# Nanobody contacts with a DUF3024 protein

The target is a DUF3024 domain-containing protein from Desulfuromonadia.

Target sequence: MALPELVKRSVETKLQRYCEQKVPSDVPLRILYTLRGNSVTIIESRPHYCENDRWVEVPVAQFRFSPEQRLWSLYWADRNLRWHPYEGLDPDPKIETLLQEIDRDPTCIFWG

Starting nanobody (both chains are numbered sequentially): EVQLVESGGGLVQAGGSLRLSCVASGINFRPYPMAWYRQPPGNERDWVATIIRDFTYYADSVKGRFTVSRDNAKNTLYLQMNSLEPEDTATYYCWDFKYNIWGQGTLVTVSS

Predicted complex (target, then binder):
Amino acid sequence: MALPELVKRSVETKLQRYCEQKVPSDVPLRILYTLRGNSVTIIESRPHYCENDRWVEVPVAQFRFSPEQRLWSLYWADRNLRWHPYEGLDPDPKIETLLQEIDRDPTCIFWG
Amino acid sequence: EVQLVESGGGLVQAGGSLRLSCVASGINFRPYPMAWYRQPPGNERDWVATIIRDFTYYADSVKGRFTVSRDNAKNTLYLQMNSLEPEDTATYYCWDFKYNIWGQGTLVTVSS
């Protein structure tokens, strides 16, 4: 099991709050997360431009937890959906630091 | 301080056209998701149109009549409204994803 249960519950609470507060509820844009093992993926979900009733999910950011270091590392996805380390922020013990960085998006690499 | 200012509203006859503008001021305007909403008198705010990068999305009630666009060099979001109907009467607001802020609104009145 990748995350300790207390850490997992805390992370899920913070991620749920972040995603719910990011956009108005009725815009056709949803911000979601997935948690798999030690990795959190932030996802932009929106309608497909050609297929009216189909929603697409686009990975925006990934947070990877190192159990050994107890640090979260931030990753960005290139146009081929390959993950790369984000160089604008060092690994950090608090997931909130990563959420703040993607929200600020100083390089426009996450949402731009 | 980042602000959004809508303009271009007014009184127009049914079948007419208006173009709304939403100018962002303050810090950097980037090609983040932006949207138009409207609040008919005595009703709740309804979603109208969204632009995400180069993709545009519309509420069913305005498809084919309204066009959302933007000019990032001018920090301006536009809503071209054609074939206006009395039910389009509302205060129109723009919304910005980056700062999660709303403008003050511009009133559109469509008379029969």

All structures here are computed, and every binding outcome is a prediction drawn from the modelled interface rather than a measurement.

## CDR2 and CDR3 contacts

The first variant makes the CDR2 change Y57→R in the starting design, the initial incumbent. Y57 hydrogen-bonds to target R46 and to the backbone of P47, and rests against that proline. In silico, Y57→R should lower affinity for the target, and it is dropped. The complex cannot be modelled reliably, but losing the ring and adding a positive charge beside R46 are both plausible costs.

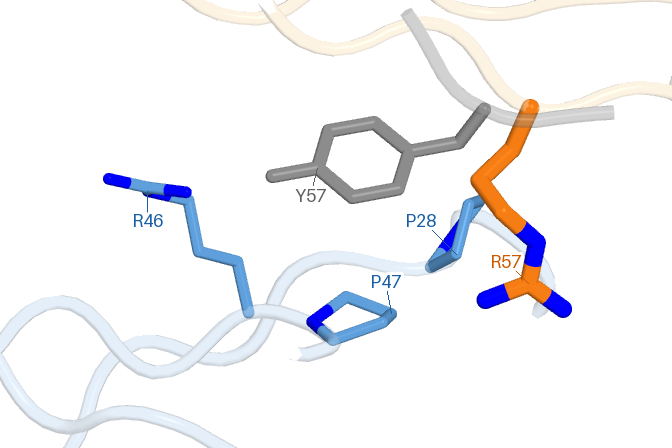
Y57→R near target P28, R46 and P47, with the old side chain gray, the new one orange and target residues blue. In every panel, a dashed line is a polar contact in that particular model; some don't hold up in repeat predictions, and the text doesn't count them.

I52→L in CDR2 is paired with N100→L in CDR3. I52 lies against target L29 and R46, while N100 hydrogen-bonds to the target's Q21 backbone. Relative to the incumbent, the pair is predicted to weaken the interaction and is not kept. No dependable structure emerges. Leucine cannot make the asparagine's side-chain hydrogen bond, though either change could be responsible.

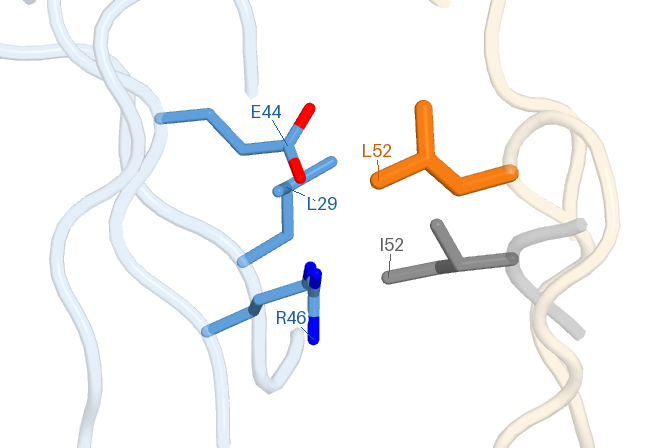
I52→L beside target L29, E44 and R46.

K98→Y replaces a CDR3 lysine that touches target R104 and hydrogen-bonds to the backbone of D103 and R104. With K98→Y in place, the binder is predicted to underperform the incumbent, so lysine stays. The binding geometry is uncertain; a rigid, neutral ring probably serves backbone carbonyls less well than a flexible, positive donor.

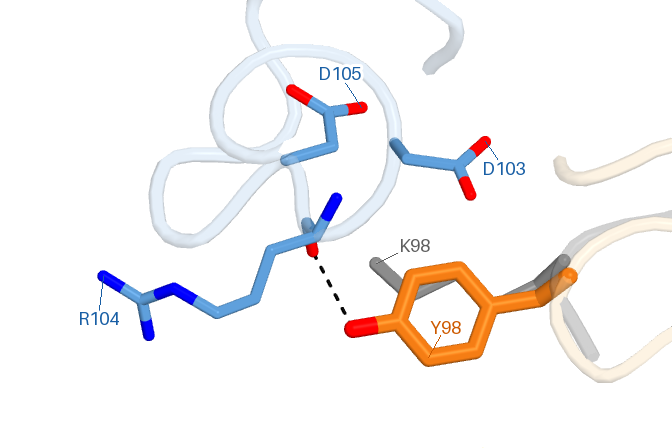
K98→Y near target D103, R104 and D105.

The next variant combines R53→Y and F97→W. In CDR2, R53 forms a salt bridge with target E44, close to the like-charged R46. In CDR3, F97 sits among target K22, V23, L29, I31 and W111. In silico, the combination should reduce affinity, and it is set aside. Without a trustworthy model, the lost salt bridge cannot be separated from the larger ring as a cause.

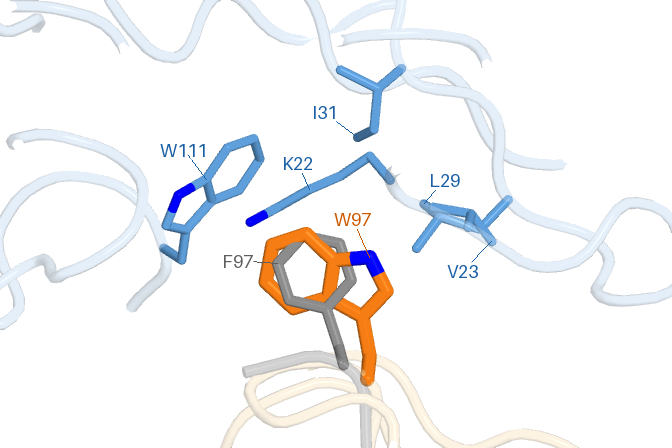
F97→W among target K22, V23, L29, I31 and W111.

Y57→V revisits the tyrosine that engages target R46 and P47. Relative to the incumbent, it makes the predicted interaction weaker and is discarded. The binder's placement is again unresolved. Since a small neutral residue and a long charged one both lose ground, the tyrosine's own packing and hydrogen bonding probably matter.

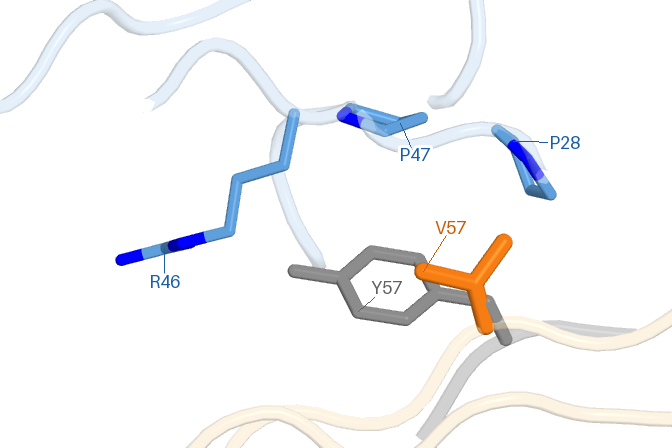
Y57→V near target P28, R46 and P47.

## CDR1 and the other loops

P31→S in CDR1 comes with N100→Q. P31 has no persistent target contact, and N100 bonds to the backbone of target Q21. With both in place, the binder is predicted to outperform the incumbent, and both are carried forward. S31 touches target G112, while Q100 lies against target K22 and bonds to its backbone. In the framework, Y37 trades target D26 for contact with P24 and a bond to the S25 backbone, and W47 picks up D26. Glutamine's longer reach or a freer CDR1 may help, but neither is isolated.

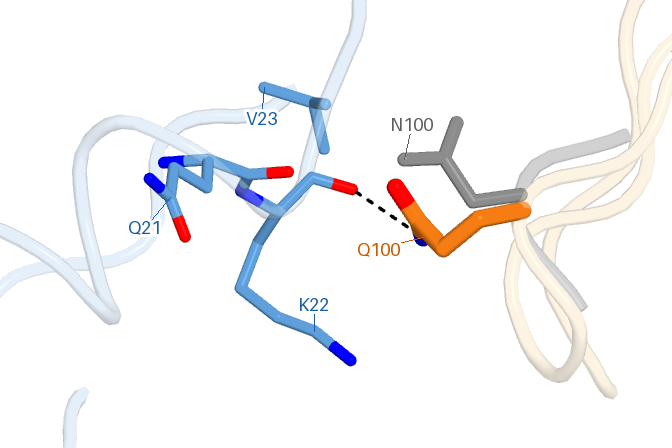
N100→Q beside target Q21, K22 and V23.

Y32→T and K98→H are made together. In the incumbent, Y32 of CDR1 hydrogen-bonds to target D105 and contacts W111 and G112, while K98 bonds to the target's R104 backbone. In silico, these changes should lower affinity, and neither is retained. The model settles on no reliable arrangement. Both replacements are shorter, so either may fall short of its partners.

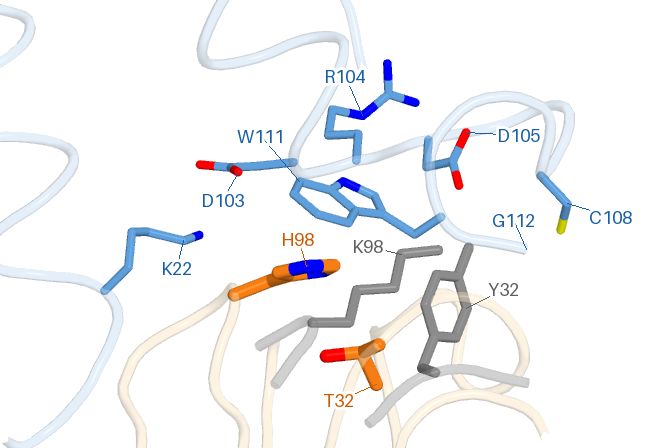
K98→H and Y32→T near target R104, D105, W111 and G112.

I52→L is now tested alone, replacing the isoleucine against target L29 and R46. Relative to the incumbent, it is predicted to weaken binding, so isoleucine remains. L52 keeps both contacts and adds target E44, but binder T50 loses target V27. The position seems sensitive to side-chain shape, and an extra contact is not necessarily a better fit.

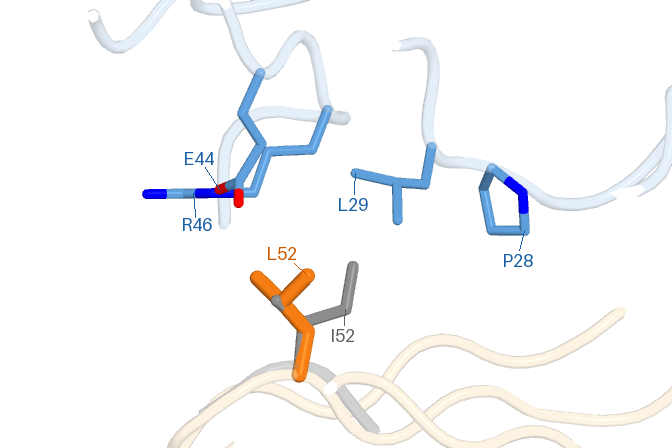
I52→L among target P28, L29, E44 and R46.

S31→I accompanies R53→K. S31 touches target G112, and R53 pairs with target E44 near R46. With these changes in place, the binder is predicted to roughly match the incumbent, which stands. I31 still touches G112, whereas K53 loses the salt bridge and remains near R46. Either that bridge contributes little or the isoleucine offsets its loss.

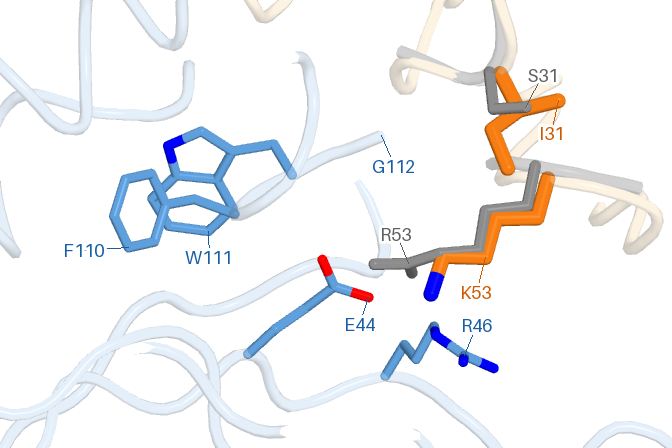
R53→K and S31→I near target E44, R46, W111 and G112.

Y32→R and R53→G replace the tyrosine that meets target D105, W111 and G112 and the arginine paired with target E44. In silico, this variant should bind less tightly, and it is dropped. Its structure is too uncertain to interpret. Removing an aromatic ring or loosening CDR2 with glycine could each account for the result.

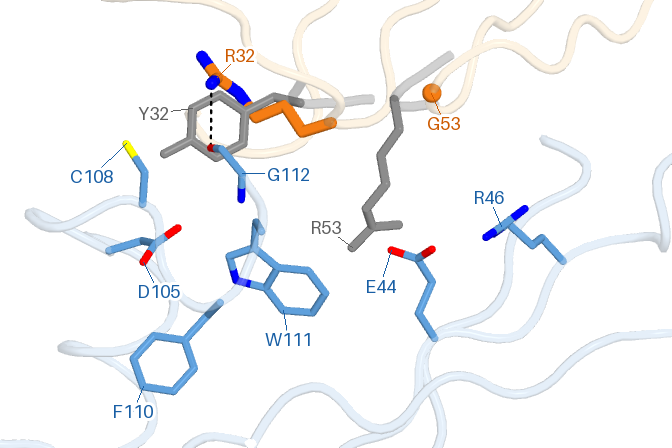
Y32→R and R53→G near target E44, R46, D105 and W111.

## Hydrophobic contacts and their rim

P33→I in CDR1 is combined with W95→F in CDR3. P33 rests on target L29, and W95 covers target V23 and P24. Relative to the incumbent, the predicted interaction is weaker, and both changes are abandoned. I33 retains L29, but F95 has no lasting target contact. Binder R53 gains a bond to the target's W111 backbone, while binder Y32 loses its bond to D105, and binder Y37 and T50 lose V27. The smaller ring probably leaves a gap, although I33 may share the blame.

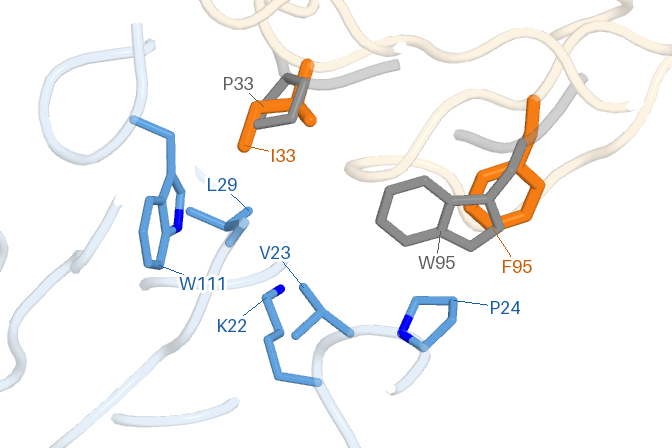
W95→F and P33→I near target V23, P24 and L29.

Y32→W alone replaces the tyrosine that bonds to target D105 and contacts W111 and G112. With tryptophan in place, the binder is predicted to underperform the incumbent by a wide margin, so Y32 stays. No credible complex is obtained. Aromatic character is evidently insufficient; the site may need tyrosine's particular size and hydroxyl, which would also fit the threonine and arginine variants.

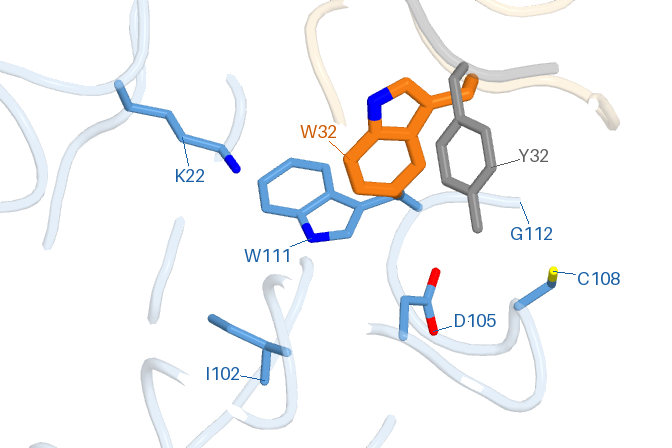
Y32→W near target D105, C108, W111 and G112.

F55→I is paired with F97→L. F55 in CDR2 lies against target R46 and Y49, and F97 occupies the largely hydrophobic patch around target V23, L29, I31 and W111. In silico, the pair should lower affinity sharply and is rejected. The modelled docking is unreliable. Leucine may underfill the patch, but the effect of I55 is not separable.

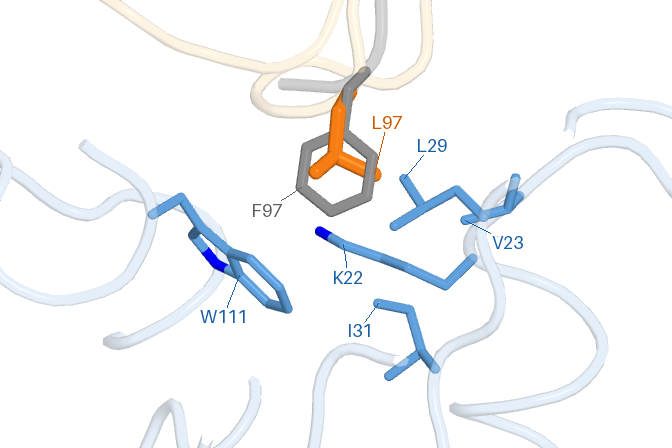
F97→L among target K22, V23, L29, I31 and W111.

K98→R exchanges the lysine bonded to the target's R104 backbone for another positive residue. Relative to the incumbent, the predicted interaction is neither stronger nor weaker, and lysine is kept. R98 bonds to the backbone of both R104 and D105. Arginine appears to preserve the long, charged donor that tyrosine and histidine do not supply, though its extra bond brings no clear gain here.

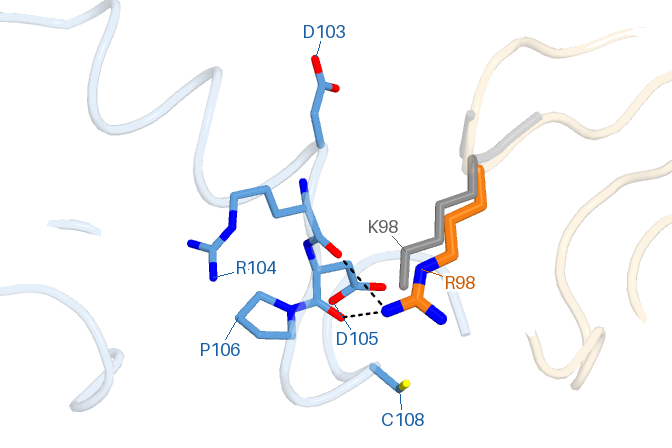
K98→R beside target D103, R104, D105 and P106.

S31→H alters the serine next to target G112. With histidine in place, the binder is expected to perform about as well as the incumbent, which is unchanged. H31 only grazes G112. Together with the isoleucine variant, this suggests a peripheral position that asks little of its side chain.

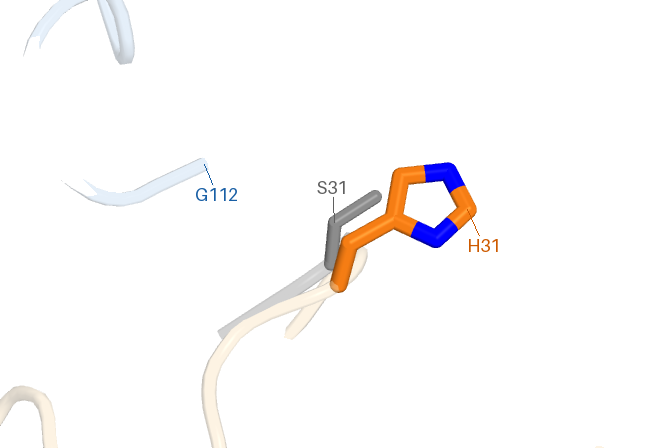
S31→H beside target G112.

Y32→I comes with F97→W. Y32 meets target D105, W111 and G112, while F97 contacts target K22, V23, L29, I31 and W111. In silico, the variant should lose affinity, and it is not adopted. W97 keeps all those neighbours and adds a bond to the K22 backbone, but I32 makes no consistent contact. Binder N28 reaches target C108, and binder Y37 returns to D26, giving up P24, S25 and V27. Losing tyrosine is a likely cost, leaving tryptophan's own effect unsettled.

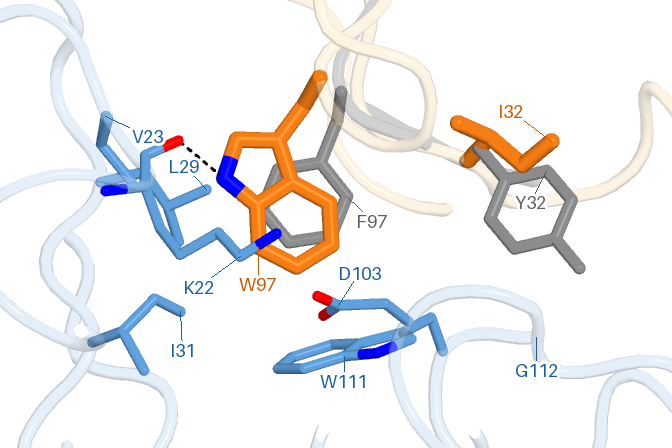
F97→W and Y32→I near target K22, V23, L29 and W111.

## The target's V27–L29 and R104–P106 stretches

P33→L and F55→L replace the proline on target L29 and the phenylalanine on target R46 and Y49. Relative to the incumbent, they make the predicted interaction stronger, and both are carried forward. L33 contacts V27 as well as L29, and L55 keeps the old partners. Binder Y32 leaves target D105 and G112 to touch and hydrogen-bond to E44, while binder Y37 exchanges its backbone bond to target V27 for packing against it. A reseated CDR1 may explain the gain, but neither change can be credited alone.

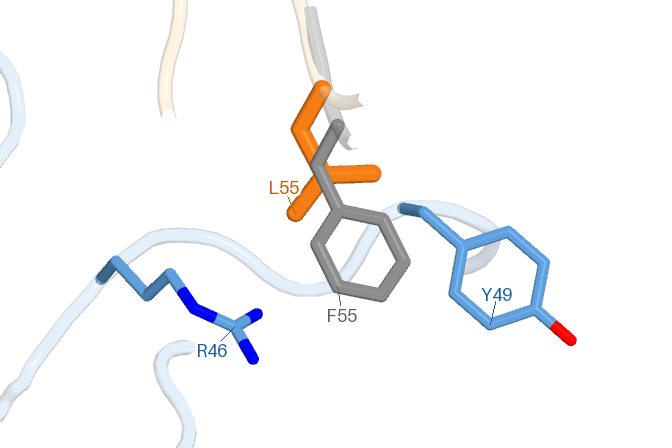
F55→L beside target R46 and Y49.

K98→R is repeated in this new background, where K98 lies against target D105 and forms a salt bridge with it. With arginine in place, the binder is predicted to outperform the incumbent, and R98 is retained. It keeps both interactions and adds bonds to the target's R104 and D105 backbone, while binder R30 gains one to the P106 backbone. The same change was neutral earlier, so its value seems to depend on context, perhaps because Y32 has now vacated D105.

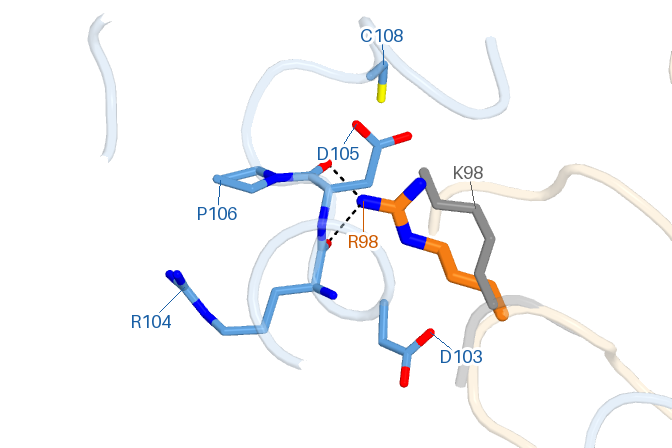
K98→R beside target R104, D105 and P106.

L33→A trims the leucine that contacts target V27 and L29. In silico, it should raise affinity for the target, and it is kept. A33 only brushes L29, but binder I52 regains contact with that residue. A small side chain may let its neighbours settle closer, which suggests that leucine's bulk was not the source of the earlier gain.

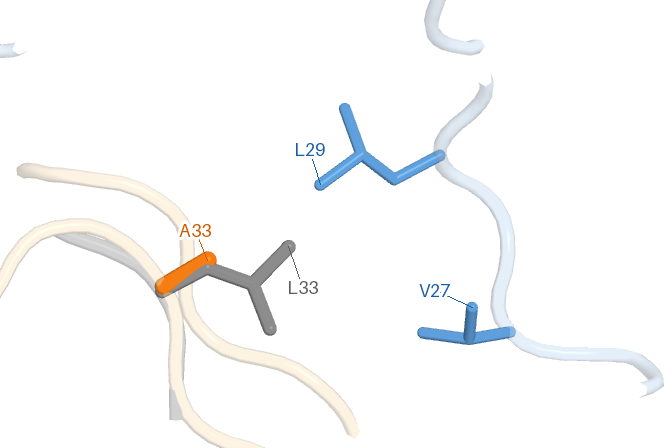
L33→A near target V27 and L29.

## The interface as a whole

The best design carries P31→S, P33→A, F55→L, K98→R and N100→Q. It is predicted to bind far better than the starting nanobody, and its interface is modelled with confidence.

Final sequence: EVQLVESGGGLVQAGGSLRLSCVASGINFRSYAMAWYRQPPGNERDWVATIIRDLTYYADSVKGRFTVSRDNAKNTLYLQMNSLEPEDTATYYCWDFRYQIWGQGTLVTVSS

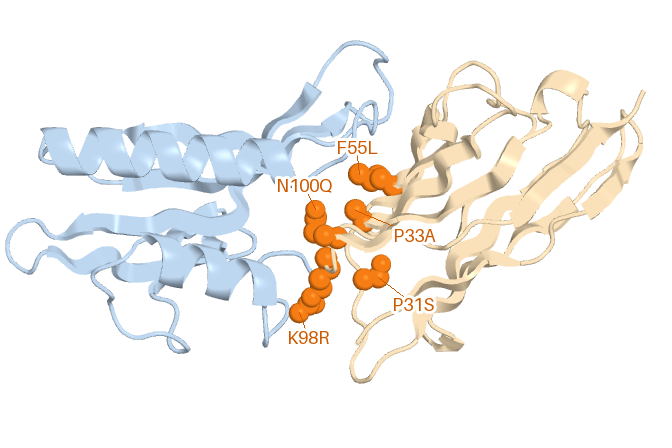
The final complex, with the target pale blue, the binder pale orange and side chains that differ from the start as orange spheres.

The predictions favor an aromatic core: binder F97 in the patch formed by target K22, V23, L29, I31 and W111, and binder W95 over V23 and P24. Framework Y37, W47, T50 and W102, none of them varied, cover target residues P24 to P28. Tyrosine is preferred at binder position 32, where it ends up bonded to target E44 and against L29 and W111, and at 57, against target P28 and P47. Isoleucine suits position 52, with a small residue at 33 leaving it room.

Around this core, the models favor a long, positive donor at 98 for target R104 and D105, with arginine best in the final context. They are compatible with glutamine at 100 for the target's K22 backbone, leucine at 55 beside R46 and a positive residue at 53, although these were changed only in pairs. Position 31 is permissive.

The clearest changes to avoid, by prediction, are tryptophan at 32, leucine at 52, arginine or valine at 57 and tyrosine at 98. Smaller side chains at 95 or 97 also look risky, though that evidence comes only from paired changes.